Researcher: The target is a YcxB-like protein domain from the bacterium Tenacibaculum, and the sequence here may be only one domain of it. The binder is a nanobody of 118 residues.
Target sequence: MEASLKSKKYCIISSERNSYQLDLGHKTIELTFCQLLVLRKKIKYYTSFDKLEKLLNGDNYVLIFLADKSHLLYLDIPHLIELKDLIESIFI
Starting nanobody: QVQLVESGGGLVQAGGSLRLSCAASGSVDSIVLTGWYRQAPGKERELVAAITFSSGTTYYADSVKGRFTISRDNAKNTVYLQMNSLKPEDTAVYYCAAYSDRPNSKYWGQGTQVTVSS

Predicted starting complex, target first:
Amino acid sequence: MEASLKSKKYCIISSERNSYQLDLGHKTIELTFCQLLVLRKKIKYYTSFDKLEKLLNGDNYVLIFLADKSHLLYLDIPHLIELKDLIESIFI
Amino acid sequence: QVQLVESGGGLVQAGGSLRLSCAASGSVDSIVLTGWYRQAPGKERELVAAITFSSGTTYYADSVKGRFTISRDNAKNTVYLQMNSLKPEDTAVYYCAAYSDRPNSKYWGQGTQVTVSS
């Protein structure tokens, strides 16, 4: 049985092989568990208060490489927050 | 389009409390995050607190942790900032801002003055 976690725009689907499919609507990125942990760490970094404050006063987006630099994400602030919430829900 | 109206500012003695309100109207279903900012004279505008609408996760500046609480009332489309143990350095114009995902836009209120006397 696959487990599916959803936010308003994004979802993550886990499979029986311990892989994760991150569905961003316009594309789907397959991540190993280790790559998911790397993404989680990057998201935590960019959603710390000091980084959010700078983003909100500056360009209002971040660029994040994932899956060993095979994918580049452009995330504006609402999507960055939604992705953080989605990923953290996996580790509750 | 989203319109935001702040209220609840005023003059208060140090140690006192105020509750700010940010009432949203218009395309409120598109709001994904609301934040309170403040700007003191001669300083850059700074984020004070934020709340996400999907999970209710809250964020606070270190300078206000334990004193300020952000919350929301979805029935009234209103976000609150409860400010306790106020200090003169909290004196500023407080703005609410909402971030919409449709289109991806930031909306600001006109601001409400908070003045904390020593």
Where on the target does it sit, and what does that surface look like?

Modeller: It sits mainly on two helical stretches of the target, around F49 to L56 and I77 to S89, with help from a loop near K8. The surface is mixed. F49, L52, L56, I77, P78 and I81 offer greasy patches, while E53, E82, D85 and E88 bring negative charge and K6, K8, K9 and K84 positive charge. All three binder loops take part, and so does some framework: binder L47, for instance, lies against the target's F49, E53 and L56. Both the structures and the rankings come from computation, so they are reasonable guesses, not measurements.

Researcher: Take the first design, S55L + Y99L. One replacement is in the second loop, CDR2, and the other in the third, CDR3. What do the old residues do?

Modeller: Binder S55 hydrogen-bonds to the target's D85 and lies against it, while binder Y99 rests on L56 and P78. With both replacements, the design ranks far better than the start, so it becomes the parent. L55 now covers D85 and S89 and makes a backbone hydrogen bond to D85, and L99 nestles against I77 and P78. A likely reason is that two greasy side chains bury more surface here, but the pair is predicted together, so neither can claim the gain.

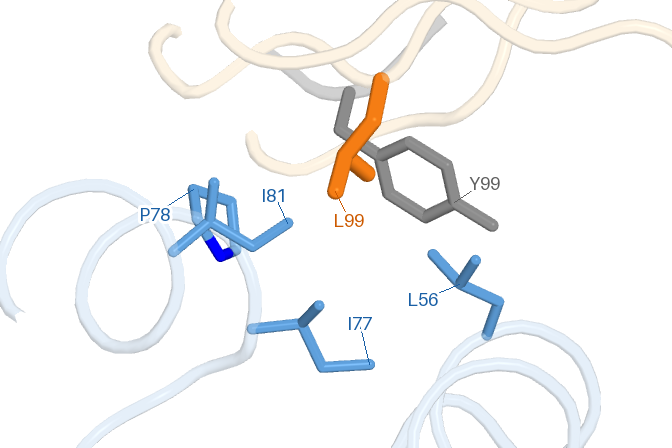
Close-up of Y99L, with the old side chain in gray, the new one in orange and the target's L56, I77, P78 and I81 in blue. Only one of the repeated predictions is pictured each time, with dashes for its possible hydrogen bonds; the text goes by what most predictions agree on, which may be fewer bonds.

Researcher: Next to L55 is a glycine. What does G56R do on that parent?

Modeller: G56, in CDR2, only grazes the target's D85, so there is little contact to lose directly. Even so, the design ranks far worse, and the parent stays. R56 reaches S89, but its neighbors suffer: binder T52 leaves I81, and L55 gives up its backbone hydrogen bond to D85. The bulk of arginine probably disturbs a loop that has room only for something small.

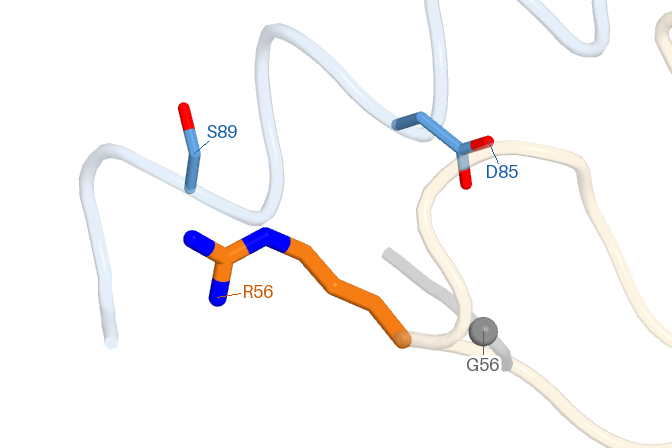
Close-up of G56R, with the old binder laid onto the new pose, beside the target's D85 and S89.

Researcher: Now CDR3 again, with L99K. L99 is one of the residues the parent has just acquired.

Modeller: L99 sits against the target's I77 and P78, a greasy spot. Putting lysine there is computed to be strongly unfavorable, and the parent is kept. The model can't place K99 with any confidence, so there are no new contacts to read. The plain inference is that a charged side chain pays a high price for being pushed against greasy neighbors.

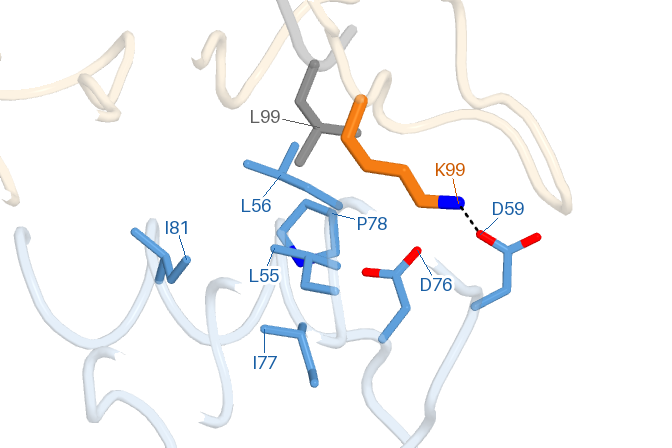
Close-up of L99K near the target's L55, L56, D59, D76, I77, P78 and I81.

Researcher: What about L55I, a swap between two greasy residues of the same size?

Modeller: L55 touches the target's D85 and S89 and hydrogen-bonds to D85 through its backbone. The replacement ranks level with the parent, which therefore stays. I55 keeps its contact with D85 but loses S89 and the backbone hydrogen bond, and neighboring S54 drops its hydrogen bond to E82. As the ranking hardly moves, greasy character at this position may matter more than the exact shape.

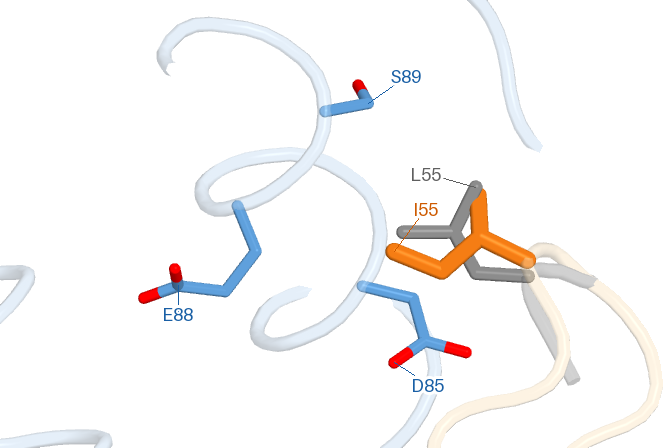
Close-up of L55I beside the target's D85, E88 and S89.

Researcher: Y59 is at the far end of CDR2. What follows from Y59I?

Modeller: Y59 does two jobs: its ring lies against the target's L52, and it hydrogen-bonds to K84. The design ranks far lower than the parent and isn't carried forward. I59 turns to F49 instead, and nothing replaces the hydrogen bond to K84. Isoleucine is greasy but has no polar group on its side chain, so it can probably do only half of tyrosine's work.

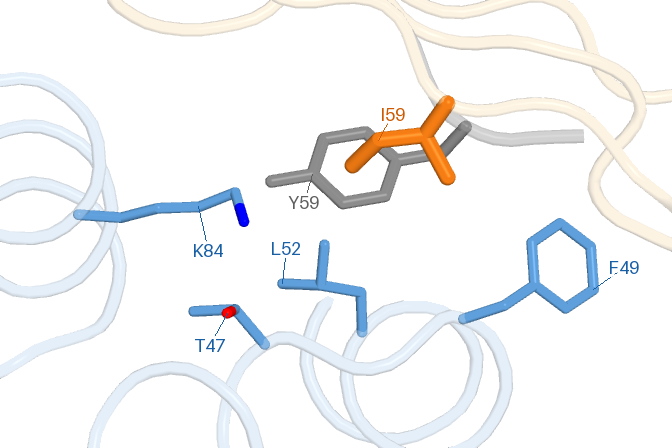
Close-up of Y59I near the target's T47, F49, L52 and K84.

Researcher: Next is a pair in CDR3, S100V + R102S. R102 looks awkwardly placed to me.

Modeller: It does sit close to the target's K8 and K9, which carry the same positive charge, while S100 just brushes P78. Yet taking that arginine away along with S100 ranks worse, and the parent holds. V100 still only brushes P78, S102 finds no lasting partner on the target, and binder N104 moves off P78. The contacts don't really explain the drop, and the pair can't show which replacement is to blame.

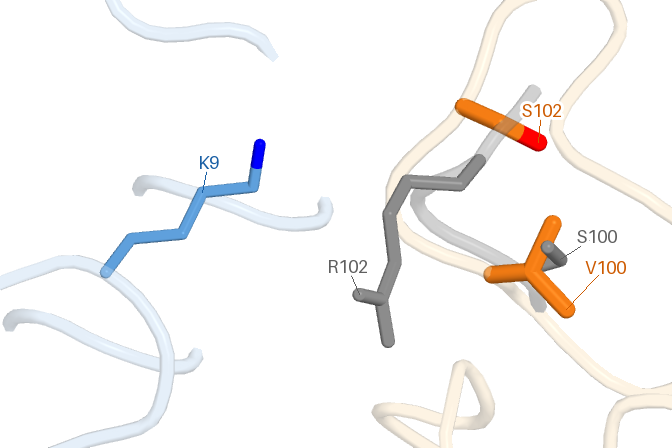
Close-up of R102S and S100V, with the target's K9 drawn.

Researcher: Another pair spans two loops: F53L + N104I.

Modeller: F53, in CDR2, lies over the target's K8. N104, in CDR3, hydrogen-bonds to D76 and also touches P78. Together the replacements are computed to be far less favorable than the parent, which remains in place. L53 loses K8 altogether. I104 still rests on D76 and P78, but without the hydrogen bond. A greasy side chain can't offer D76 the polar partner that asparagine does, which may be part of the cost, though the two effects can't be separated.

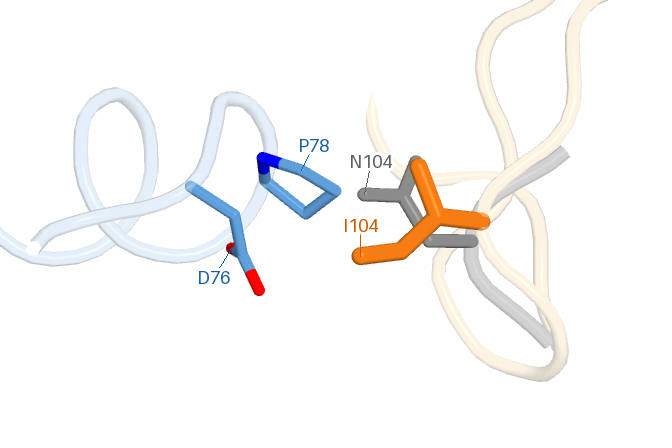
Close-up of N104I beside the target's D76 and P78.

Researcher: Then try position 53 by itself, with F53N.

Modeller: Again the residue at stake is the phenylalanine resting on the target's K8. This design ranks lower than the parent, so nothing changes. N53 makes no lasting contact with the target, and S54 loses its hydrogen bond to E82. Asparagine is smaller and polar, so it probably can't cover the long chain of K8 as the broad ring does.

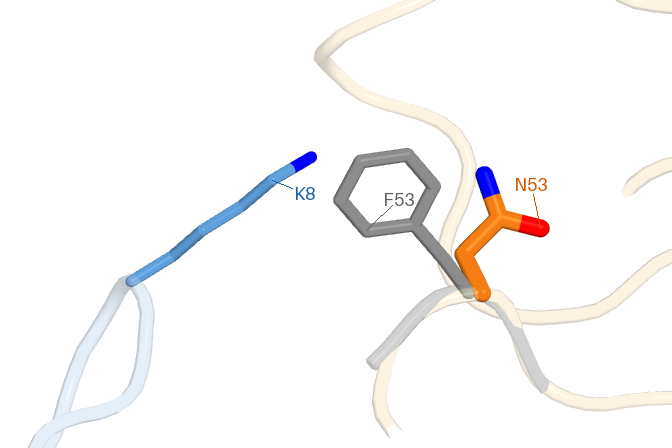
Close-up of F53N beside the target's K8.

Researcher: There is plenty of negative charge nearby. Does T57R make use of it?

Modeller: T57, in CDR2, hydrogen-bonds to the target's D85, and arginine could in principle pair with an acid. In the predictions, though, the design ranks far below the parent and is dropped. R57 lies against E88, but the hydrogen bond from position 57 to D85 is gone, and so is the one from L55's backbone. Opposite charge near E88 apparently doesn't make up for fitting a much larger side chain into this spot.

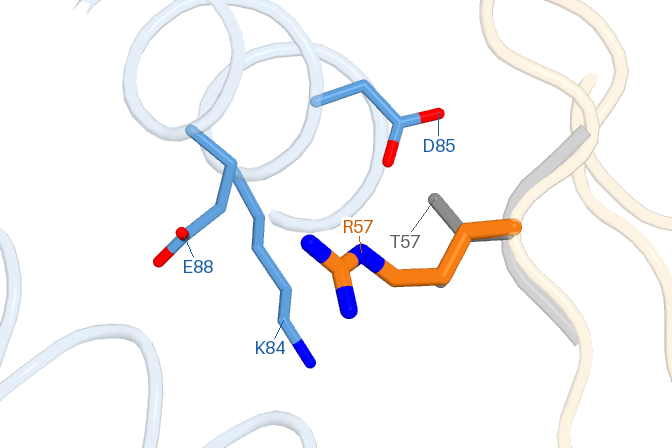
Close-up of T57R near the target's K84, D85 and E88.

Researcher: Now L33V + S54T, one replacement in CDR1 and one in CDR2. Both look mild.

Modeller: L33 fits against the target's L56 and I81, while S54 hydrogen-bonds to E82 and touches D85. Mild or not, the pair ranks far worse, and the parent stays. Neither V33 nor T54 can be placed with confidence, so the new contacts are unknown. Valine is shorter than leucine and may fill the greasy spot less well, but threonine could equally be involved.

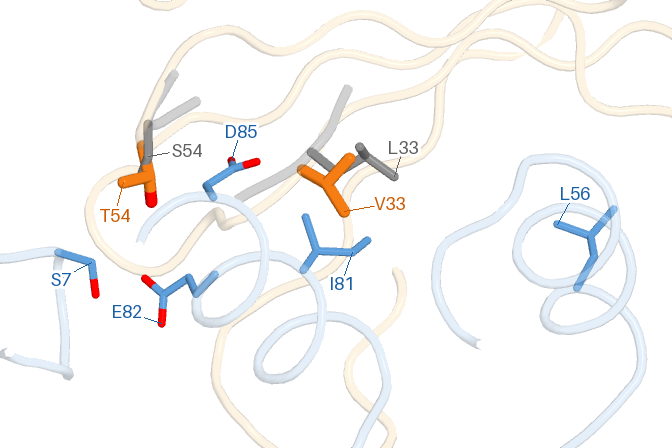
Close-up of S54T and L33V near the target's S7, L56, I81, E82 and D85.

Researcher: And position 33 by itself, with L33E?

Modeller: The old contacts are the same: leucine against the target's L56 and I81. The replacement is computed to be highly unfavorable, leaving the parent as it was. The model gives no reliable placement for E33. A negative charge facing greasy residues is a poor match, which is the likeliest reason.

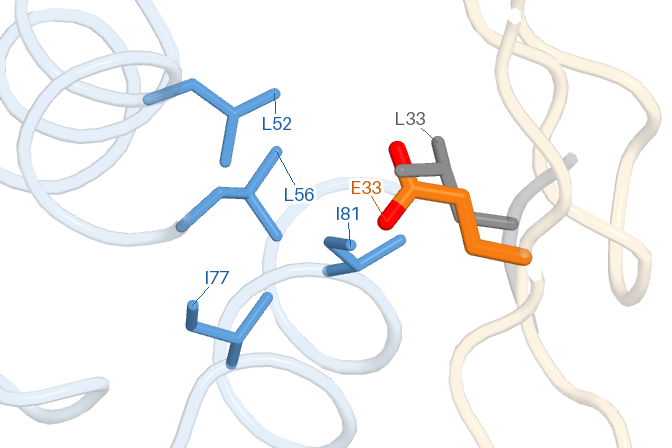
Close-up of L33E near the target's L52, L56, I77 and I81.

Researcher: Back to position 54, where the parent still has serine. What does S54F do?

Modeller: S54 has its hydrogen bond to the target's E82 and its contact with D85, and phenylalanine gives up the first. The design nevertheless ranks better, and it becomes the new parent. F54 spreads over K6, S7, D85 and L86, and neighboring L55 now also reaches E88. The large ring probably covers enough extra surface to outweigh one lost hydrogen bond.

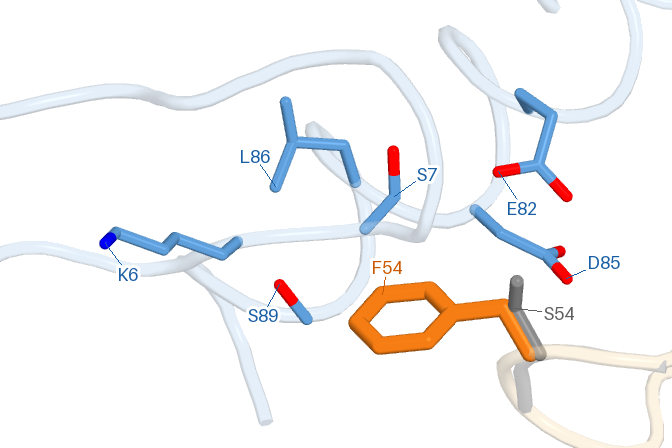
Close-up of S54F near the target's K6, S7, E82, D85, L86 and S89.

Researcher: How much of that ring is needed? Consider F54A on the new parent.

Modeller: F54 touches the target's K6, S7, D85 and L86. Cut back to alanine, the design ranks far worse, so the parent keeps its phenylalanine. A54 touches only D85. In CDR3, D101 also leaves K9, and R102 is no longer close to that lysine. The simplest reading is that alanine is too small to cover this patch.

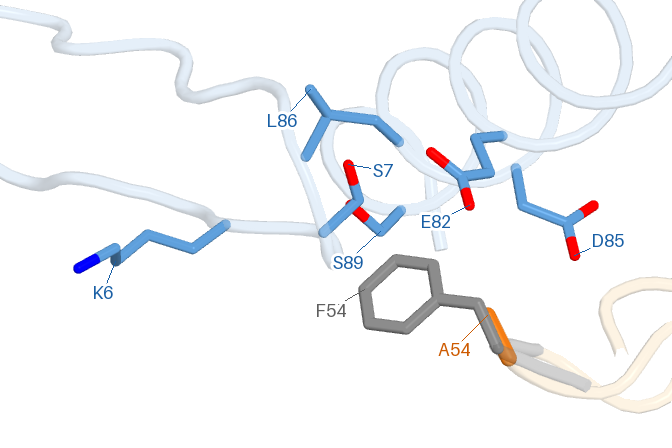
Close-up of F54A near the target's K6, S7, E82, D85, L86 and S89.

Researcher: And F54L, which is greasy but not aromatic?

Modeller: The starting point is the same ring over the target's K6, S7, D85 and L86. This time the ranking is about equal to the parent's, and the parent stays. L54 keeps S7, D85 and L86 and loses only K6. The CDR3 changes around K9 match those seen with alanine, so they probably don't account for alanine's drop. Greasy bulk seems to matter here more than aromaticity.

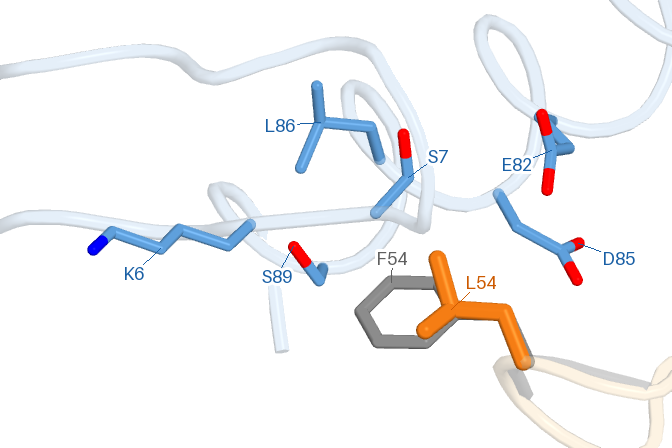
Close-up of F54L near the target's K6, S7, E82, D85, L86 and S89.

Researcher: Does the same logic hold in CDR3? Look at L99A.

Modeller: L99 rests against the target's I77 and P78. With alanine the design ranks lower, and the parent is retained. A99 shifts to the target's L55, and binder N104 loses both its hydrogen bond to D76 and its contact with P78. Some new contacts appear, including a hydrogen bond from binder Y37 to the backbone of L52, but they don't make up the difference. Alanine probably leaves the greasy spot underfilled.

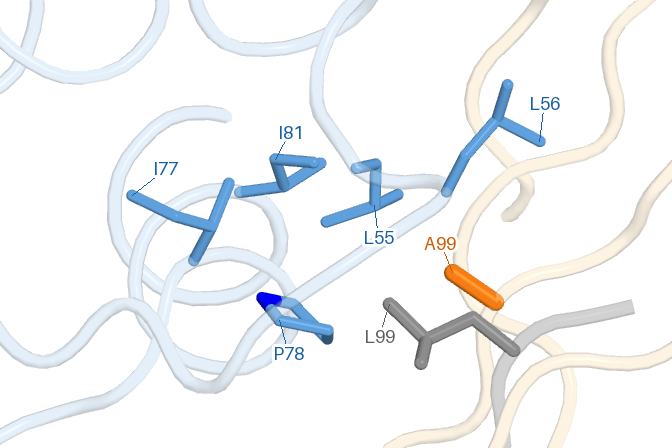
Close-up of L99A near the target's L55, L56, I77, P78 and I81.

Researcher: S105R is also in CDR3. What is S105 touching?

Modeller: Nothing lasting on the target. Even so, S105R ranks higher than the parent and takes its place. R105 makes no lasting contact either. Elsewhere, binder L33 regains its contact with the target's L56, and R102 is no longer near K9. Those shifts are small, and the contacts don't explain the gain, so it is best left as an open question.

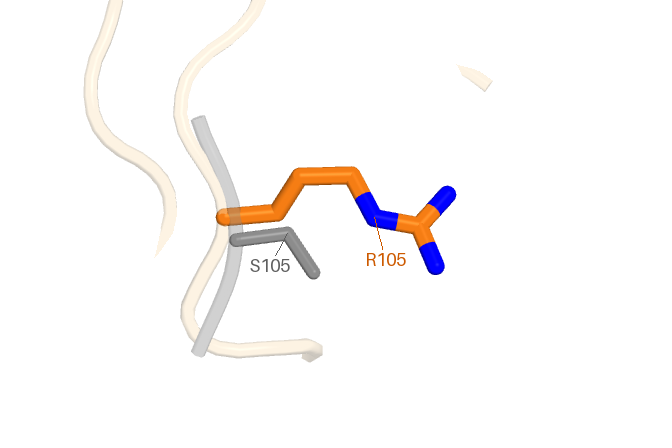
Close-up of S105R, with no target residue close enough to be drawn.

Researcher: On this parent, what about L99I?

Modeller: L99 still sits against the target's I77 and P78. Isoleucine has the same number of atoms, but the design ranks worse, and the parent stays. I99 touches L56 and P78 and misses I77. Since size and greasiness hardly differ, the branched shape of isoleucine probably fits this spot less well.

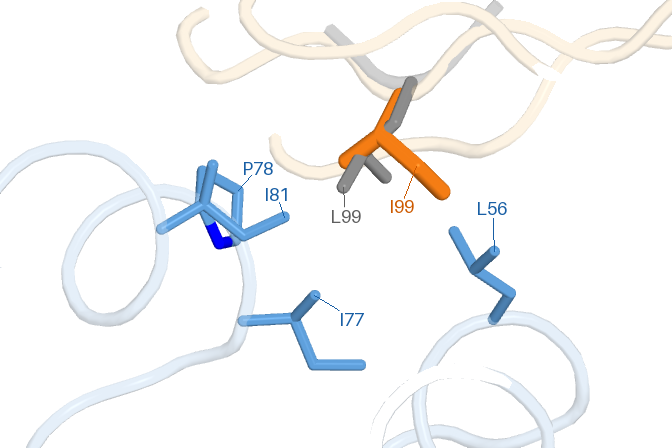
Close-up of L99I near the target's L56, I77, P78 and I81.

Researcher: And F54G, which removes the side chain at position 54?

Modeller: That takes away everything the ring does at the target's K6, S7, D85 and L86. The design ranks far below its parent, which is kept. G54 just skims D85, and the neighbors loosen too: F53 leaves K8, T52 stops touching D85, and V32 leaves E82. With no side chain, glycine can't cover the patch, and its flexibility may unsettle the loop.

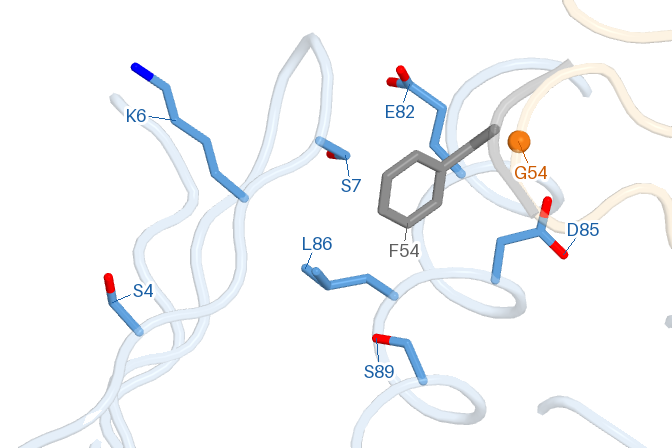
Close-up of F54G near the target's S4, K6, S7, E82, D85, L86 and S89.

Researcher: So which design ends up as the best overall?

Modeller: It is the parent that carries S55L, Y99L, S54F and S105R. It ranks far better than the starting nanobody, and its interface is predicted with confidence.
Best design: QVQLVESGGGLVQAGGSLRLSCAASGSVDSIVLTGWYRQAPGKERELVAAITFFLGTTYYADSVKGRFTISRDNAKNTVYLQMNSLKPEDTAVYYCAALSDRPNRKYWGQGTQVTVSS

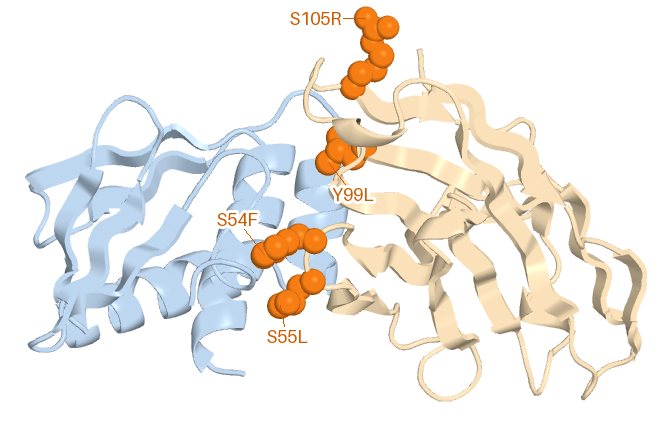
The whole final complex, with the target in pale blue, the binder in pale orange, and the side chains that differ from the start as orange spheres.

Researcher: What, then, does this target want from a binder?

Modeller: The predictions favor greasy side chains at a few key positions, with polar partners around them. At binder position 99, facing I77 and P78, leucine ranks above isoleucine, alanine and lysine. Tyrosine was replaced there only together with S55, so that comparison stays open. Position 54 wants greasy bulk over S7, D85 and L86: phenylalanine and leucine rank alike, while alanine and glycine fall far behind. Position 55 accepts leucine or isoleucine, though their advantage over serine is never isolated. Position 33 favors leucine against L56 and I81. Glutamate fails there, and valine is seen only in a losing pair.

Researcher: And the polar and aromatic positions?

Modeller: Y59 appears to need both its ring and its hydrogen bond to K84. F53 is favored over asparagine for covering K8, and T57 for its hydrogen bond to D85. N104 bonds to D76, but its replacement came with another, so its own weight is uncertain, as are those of S100 and R102. Binder L47 on F49 and E53, and K106 on the backbone of L56, also help form the interface, but no replacement tests them.

Researcher: What should a designer avoid?

Modeller: Avoid charge at 33 or 99, where the neighbors are greasy, and small residues at 54. Avoid arginine at 56 or 57 too: the acids nearby make it tempting, but the predictions put both far down. R105 is favored without a visible reason, so it is a result to keep for this design, not a rule to carry elsewhere.